The target is a JAB1/MPN/MOV34 metalloenzyme domain-containing protein from Paenibacillus.

Target sequence: MTELHVHDEEIWLDAACAHGLAEQLFLHRPYEACGVLRGNAAAGGMRIETLIPIRNVAPDPLHRFVLDPQAWVQQCLNPLGLLGIFHTHPHTVPAPSEEDLRQLPLFGDLLRIYLISSPDQSGSSILTQAYFIERSAAGDFHLRPARLRMA

Starting minibinder sequence: RLKLRVYYAESMDEEDVRERAEEKAAIMLKALGFSDEDIEELEIEYDEDADYEEERESLQEELGAEYGDDEPVVAVLEDDDEVDLKLILGPR

Predicted structure:
């Protein structure tokens, strides 16, 4: 029995949250949008039930995001159900940039889930990739692709 | 220099307020990316100012959060005497 495979866990996304991701992408483009993800963790998976947008206060919001520190801290002070963050890539694929990876230490001890959404090829919907935030044996954080399921 | 100024209602137990403030301060500073050294050097001041009600209402409106009748602990994080963040630490 191979029940010890942590990366076999699934991430379930409520339909309302998927719609919220699309709304955030299309409302804010060409700027990146961001926020937090809340829900429940259980054996065998995590379920994202609530998407909470947070203002992007980055000096260069075309290419970067910085969560509004006041809103971000308030979320961290209520840790029950705080699962992850999301941000959007209005112009690029839903894979982490070098800058996204450099910022992971701000999130890695607090959060488990990282979502990135981009426009699909049609431009009328989104493509979302989910990741688990993991710490390597050397202590560095990285993103491991996760299976994203619609709930 | 980091300082957390904490406001609380007269009815609250001061030791309970201090415990909550210290616990929440560590979470807050870690979320903001401060080092463990910075967290250890944090000064926490408990303001004896009678303006708790006014400060609470101002912060709740500014943050878009309401606590109803729960009498939250509220705080202002300052860096070199400039206000960086205003926080509601919440009830226990």
């Amino acid at each position: 029995m191979t029940e010890l495979h942590v990366h076999d866990e699934e991430i379930w996304l409520d339909a309302a949250c998927a719609h919220g991701l699309a709304e955030q992408l299309f409302l804010h483009r060409p700027y990146e949008a961001c926020g937090v993800l809340r829900g429940n963790a259980a054996a065998g998976g995590m379920r994202i039930e609530t998407l909470i947008p947070i203002r992007n206060v980055a000096p260069d919001p075309l290419h970067r995001f910085v969560l509004d520190p006041q809103a971000w801290v308030q979320q961290c002070l209520n840790p029950l159900g705080l699962l992850g963050i999301f941000h959007t890539h209005p112009h690029t694929v839903p894979a982490p940039s070098e800058e996204d990876l450099r910022q992971l230490p701000l999130f890695g001890d607090l959060l488990r889930i990282y979502l990135i959404s981009s426009p699909d090829q049609s431009g009328s919907s989104i493509l979302t990739q989910a990741y688990f935030i993991e710490r390597s044996a050397a202590g560095d954080f990285h993103l491991r692709p996760a299976r994203l399921r619609m709930a | 220099r980091l300082k957390l100024r904490v406001y609380y209602a007269e009815s609250m137990d001061e030791e309970d307020v201090r415990e909550r403030a210290e616990e929440k301060a560590a979470i807050m500073l870690k979320a903001l990316g401060f080092s463990d050294e910075d967290i250890e050097e944090l000064e926490i001041e408990y303001d004896e100012d009678a303006d708790y009600e006014e400060e609470r209402e101002s912060l709740q409106e500014e943050l878009g959060a309401e606590y109803g009748d729960d009498e939250p602990v509220v705080a202002v994080l300052e860096d070199d005497d400039e206000v960086d963040l205003k926080l509601i630490l919440g009830p226990r």

All structures and outcomes here are computed rather than measured, so real binding may differ.

## Design 1: Y67F

It would seem that Y67F, in a binder loop, leaves predicted affinity higher. Tyr67 has no stable contact with the target, whereas Phe67 rests against target Gln74. Without the hydroxyl, the ring may be easier to bury there.

The binder also shifts. Its Met28 reaches target Leu77, and the backbones of its Pro72 and Val74 hydrogen-bond to target Gln74 and Gln70, respectively. In exchange, binder Lys24 and Lys86 lose hydrogen bonds, and Leu87 leaves target Val73. Y67F is carried forward.

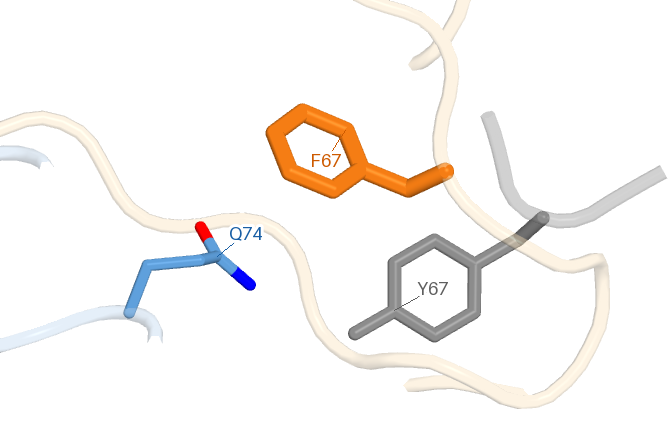
Y67F beside target Gln74, with the old binder overlaid on the new pose, the old side chain gray, the new one orange and the target blue. In every panel, a dashed line is a polar contact in that particular model; the discussion ignores those that don't recur across predictions.

## Design 2: K24E

The predicted outcome of K24E, in the first helix, is a loss of binding. Both lysine and glutamate lie against target Leu77, so the contacts do not explain the drop. The reversed charge may be unfavorable in a helix that also meets the target's acidic Asp109. Lys24 stays.

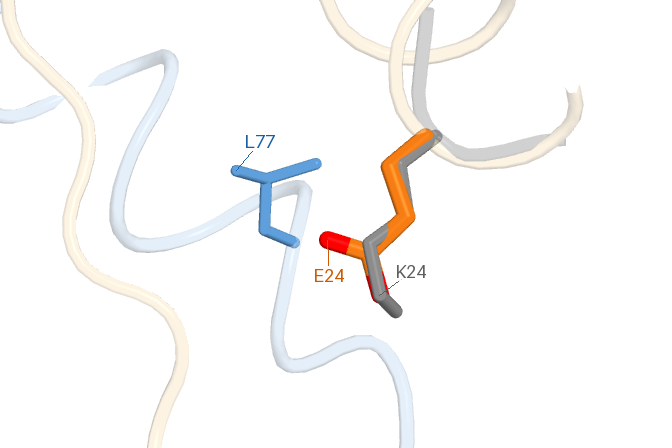
K24E next to target Leu77.

## Design 3: E37A and V73I

Think of E37A with V73I as an upgrade to modelled binding. Binder position 37, in the second helix, makes no lasting target contact, and position 73, in the third strand, only grazes target Gln74 before and after.

The differences appear elsewhere, around target Leu77: binder Lys24 regains a hydrogen bond to its backbone and Pro72 settles against it, while Ile27 loses touch. Neither substitution can be credited alone, and both are kept.

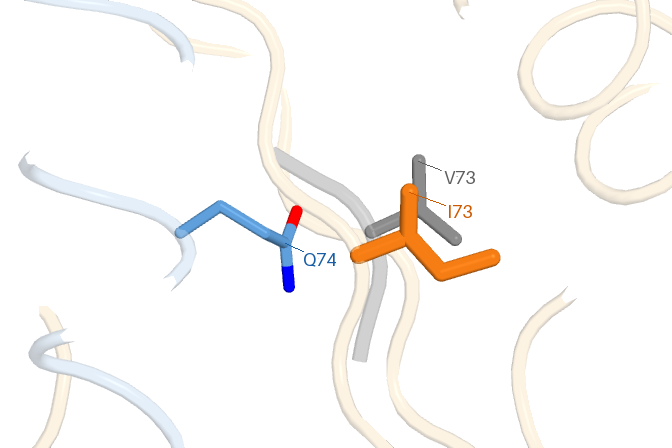
The binder's V73I near target Gln74.

## Design 4: R5V

Set against the best design so far, the R5V variant is about equal in predicted binding. Neither arginine nor valine at this first-strand position holds a target contact, which may be why removing the charge matters little. Binder Pro72 slips off target Leu77 at no evident cost. The substitution is not adopted here.

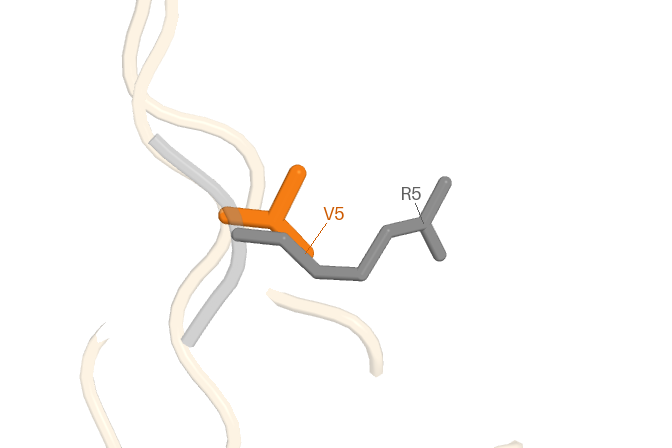
R5V, with no target residue near enough to show.

## Design 5: L32V, E71L and P72H

It would seem that L32V, E71L and P72H together leave predicted affinity far lower. Beforehand, Leu32 in the binder's first helix touches target Val73. In a binder loop, Glu71 brushes target Asn78, while Pro72 engages target Gln74 and Leu77.

The variant cannot be placed reliably on the target, so there are no new contacts to compare. Disturbing two hydrophobic contacts at once is a plausible cause. All three substitutions are dropped.

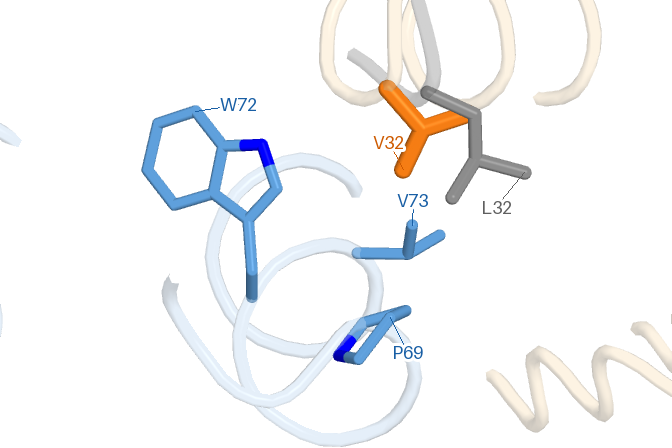
L32V with target Pro69, Trp72 and Val73.

## Design 6: A25G, S58A, G68D and A75S

The computed outcome of A25G, S58A, G68D and A75S is a gain in binding. The first three sit in the binder's first helix, third helix and a loop, and have no persistent target contact in either form. In the third strand, Ser75 skims target Gln70 much as alanine does. The contacts offer no explanation for the gain, but all four substitutions join the best design so far.

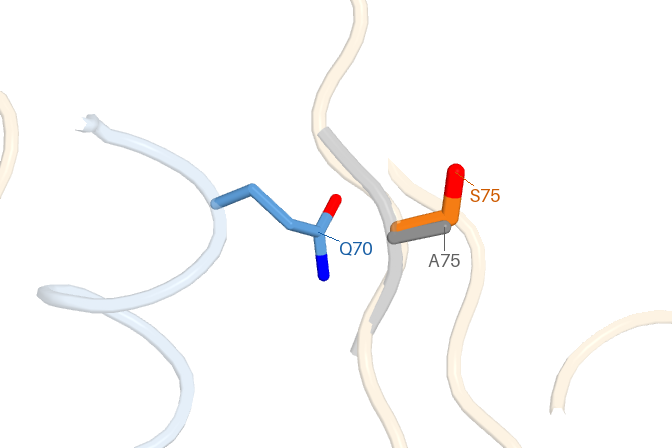
A75S near target Gln70.

## Design 7: R5V, F34Y and L77E

Think of R5V, F34Y and L77E as a predicted upgrade to binding. These binder positions lie in the first strand, a loop and the third strand, and none engages the target steadily before or after.

The effect may be indirect. Binder Ile27 returns to target Leu77 and Lys30 presses against target Asp109, although Val76 loses a backbone hydrogen bond to target Gln70. Since R5V alone is neutral, the gain probably needs at least one of the other substitutions. All three are carried forward.

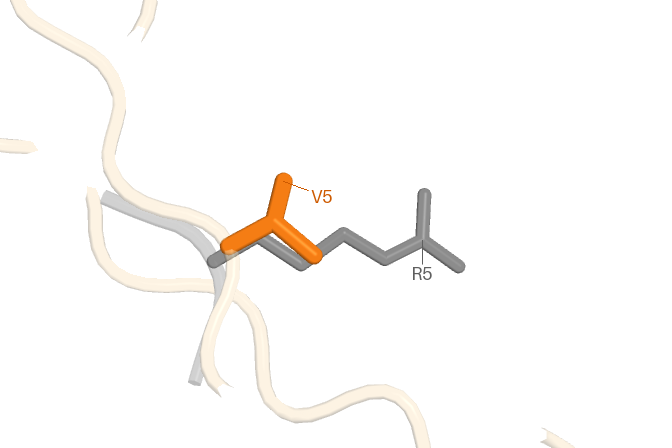
R5V, with no target residue within drawing range.

## Design 8: A31M

The A31M variant is compared with the best design so far, and its modelled binding is indistinguishable. Like alanine, methionine at this first-helix site nestles against target Trp72 and Cys76 and hydrogen-bonds to Trp72 through its backbone. Its longer side chain also reaches target Leu110.

Nearby, binder Leu32 picks up target Pro69, but Ile27 loses target Cys76. The gains and the loss may cancel, a reminder that reaching more of the target need not help. Ala31 stays.

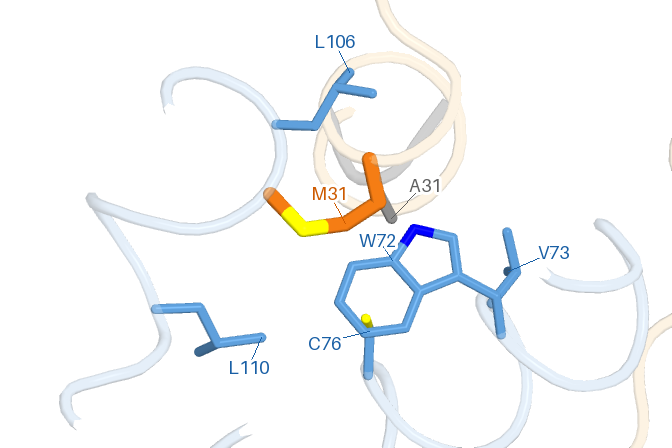
A31M among target Trp72, Val73, Cys76, Leu106 and Leu110.

## Design 9: R56F, L63F and F67D

It would seem that R56F, L63F and F67D leave expected affinity much lower. In the binder's third helix, position 56 has no regular target contact either way, but replacing Leu63 removes packing against target Gln70. In the loop, Asp67 gives up the contact that phenylalanine makes with target Gln74.

Glutamine is polar, yet its methylene groups and flat amide offer surfaces to pack against. A rigid ring at 63 and a short, charged group at 67 may both fit these poorly, though their effects cannot be separated. The set is discarded.

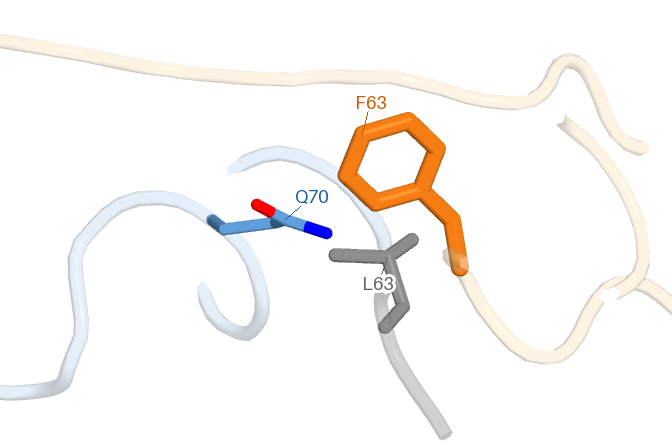
L63F beside target Gln70.

## Design 10: V74L

The predicted outcome of V74L, in the third strand, is a large loss of binding. Binder Val74 fits against target Val73, Gln74 and Leu77, while its backbone hydrogen-bonds to target Gln70 and Gln74. Leucine keeps those bonds but loses the packing against Gln74.

Binder Ile27 also leaves target Leu77, and binder Val76 trades its packing against target Pro69 and Gln70 for a backbone hydrogen bond to Gln70. The site probably suits compact, beta-branched valine, with the longer leucine nudging its neighbors out of place. Val74 is retained.

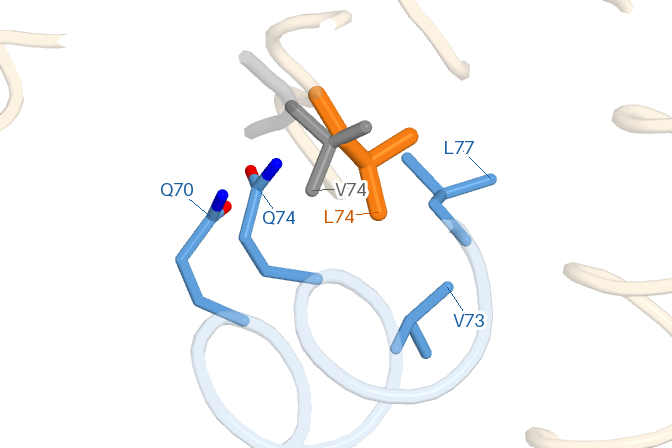
V74L facing target Gln70, Val73, Gln74 and Leu77.

## Design 11: F67W and L87I

Think of F67W with L87I as neutral for predicted binding. Tryptophan preserves the loop's contact with target Gln74, suggesting room for a larger ring. Binder position 87, in the fourth strand, remains at the fringe of target Leu77, while Pro72 stops packing against that residue. Neither substitution is kept.

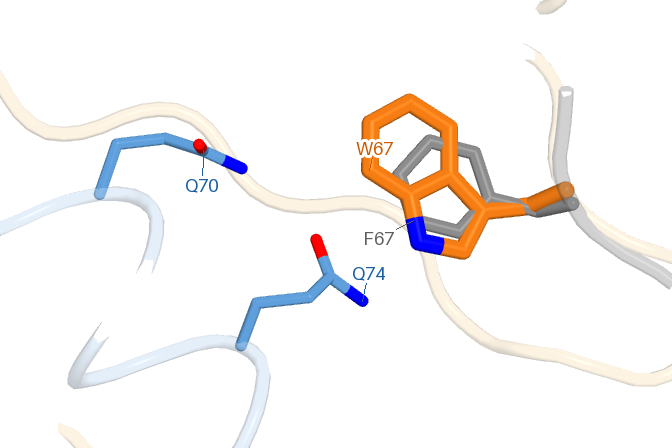
F67W with target Gln70 and Gln74.

## Design 12: M28F, L32K and P72E

Set against the best design so far, the variant with M28F, L32K and P72E is far inferior in computed binding. The original residues, in the first helix and a loop, together cover the target's hydrophobic Val73 and Leu77.

No dependable bound arrangement emerges for the variant. Bringing two charges and a bulky ring to this patch is probably costly, since buried charges must shed water, but no single substitution can be blamed. None is carried forward.

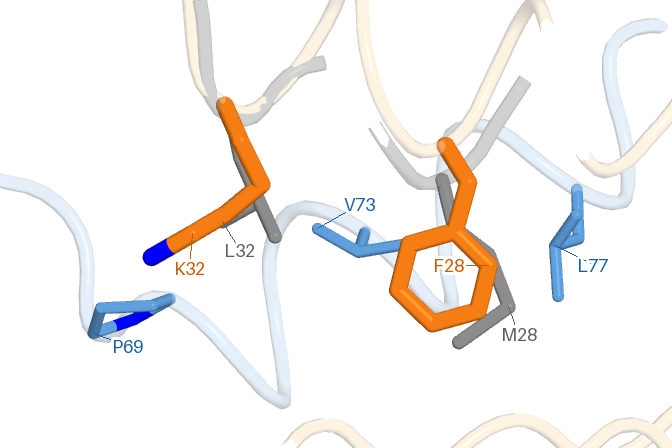
M28F and L32K with target Pro69, Val73 and Leu77.

## Design 13: K24A, L32Y, F67S and E78F

It would seem that K24A, L32Y, F67S and E78F leave modelled affinity far lower. In the binder's first helix, Ala24 hardly reaches target Leu77, and Tyr32 meets target Pro69 instead of Val73. The loop's Ser67 loses target Gln74, and third-strand position 78 loses its faint touch on target Pro69.

Binder Met28, Lys30 and Ala31 also shed packing against target Leu77, Asp109 and Cys76, respectively, suggesting that the helix sits less snugly. The best design so far is unchanged.

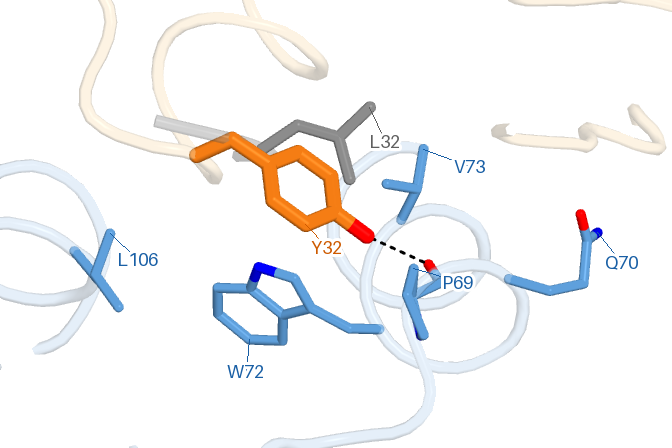
L32Y among target Pro69, Gln70, Trp72, Val73 and Leu106.

## Design 14: I27L and M28Q

The expected outcome of I27L and M28Q, both in the first helix, is a large loss of binding. Leu27 keeps isoleucine's contact with target Cys76 but misses Leu77. Gln28 still meets target Val73 and Leu77, while binder Val76 leaves target Pro69 and gains a backbone hydrogen bond to target Gln70.

A contact can survive while its chemistry worsens: glutamine puts a polar amide where methionine offers a nonpolar surface. That mismatch, the altered branching at 27, or both may be responsible. The pair is dropped.

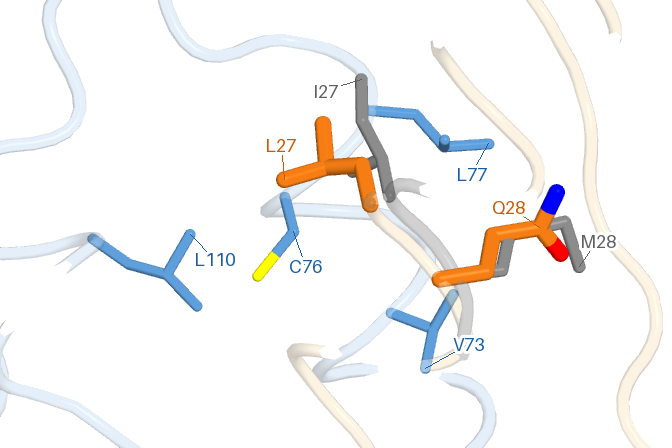
M28Q and I27L with target Val73, Cys76, Leu77 and Leu110.

## Design 15: L32F, F67V, P72S and V74T

Think of L32F, F67V, P72S and V74T as a steep downgrade to predicted binding. In the first helix, Phe32 still touches target Val73. In the loop, Val67 scarcely reaches target Gln74, and Ser72 loses target Leu77. The strand's Thr74 no longer packs against target Gln74.

Binder Lys30 also loses its packing and salt bridge with target Asp109, and Val76 leaves target Pro69. The backbone hydrogen bonds at binder positions 72 and 74 survive, which suggests they are not enough by themselves. These substitutions are set aside.

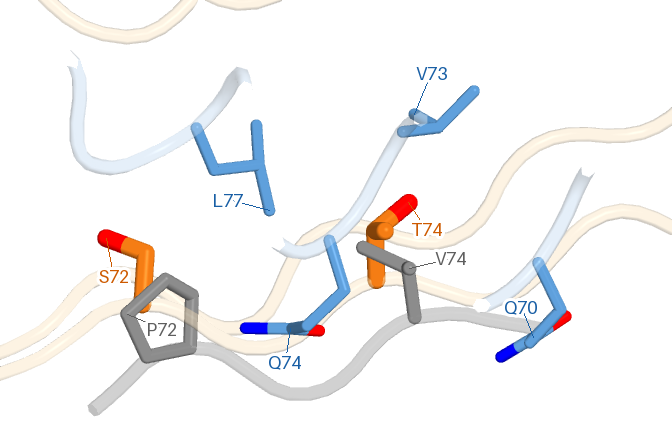
V74T and P72S with target Gln70, Val73, Gln74 and Leu77.

## What the predictions favor

The best design overall is design 7, predicted to bind far better than the start, with a confidently modelled interface. It carries R5V, A25G, F34Y, E37A, S58A, Y67F, G68D, V73I, A75S and L77E.

Final sequence: RLKLVVYYAESMDEEDVRERAEEKGAIMLKALGYSDADIEELEIEYDEDADYEEEREALQEELGAEFDDDEPIVSVEEDDDEVDLKLILGPR

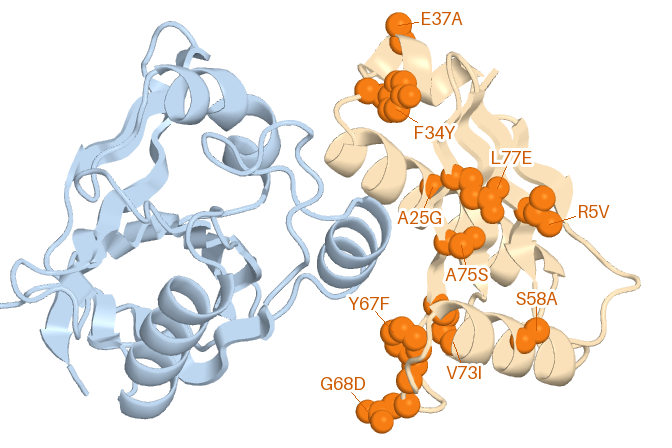
The final complex, with the target pale blue, the binder pale orange and side chains that differ from the start as orange spheres.

The predictions favor a close, mostly nonpolar fit around the target's helix from Pro69 to Leu77. From the binder's first helix, hydrophobic Ile27, Met28, Ala31 and Leu32 cover target Trp72, Val73, Cys76 and Leu77, and a small residue suffices at 31. Binder Lys24 is preferred to glutamate, and Lys30 supplies a positive partner for target Asp109.

Elsewhere on the binder, Leu63 packs against target Gln70, and position 67 favors an aromatic ring against target Gln74: phenylalanine beats tyrosine, and tryptophan appears tolerated. Binder Pro72 and Val74 combine packing with backbone hydrogen bonds, while Val76 covers target Pro69, Gln70 and Val73.

The clearest thing to avoid is lengthening binder Val74, where even leucine is predicted to be very costly. Polar or charged replacements at binder positions 28, 32 and 72, reshaping Leu32 or Leu63, and removing the ring at 67 also look unfavorable, though that evidence comes from combined substitutions. Once Phe67 is in place, the predicted gains come from keeping these contact residues and varying positions that touch the target little or not at all.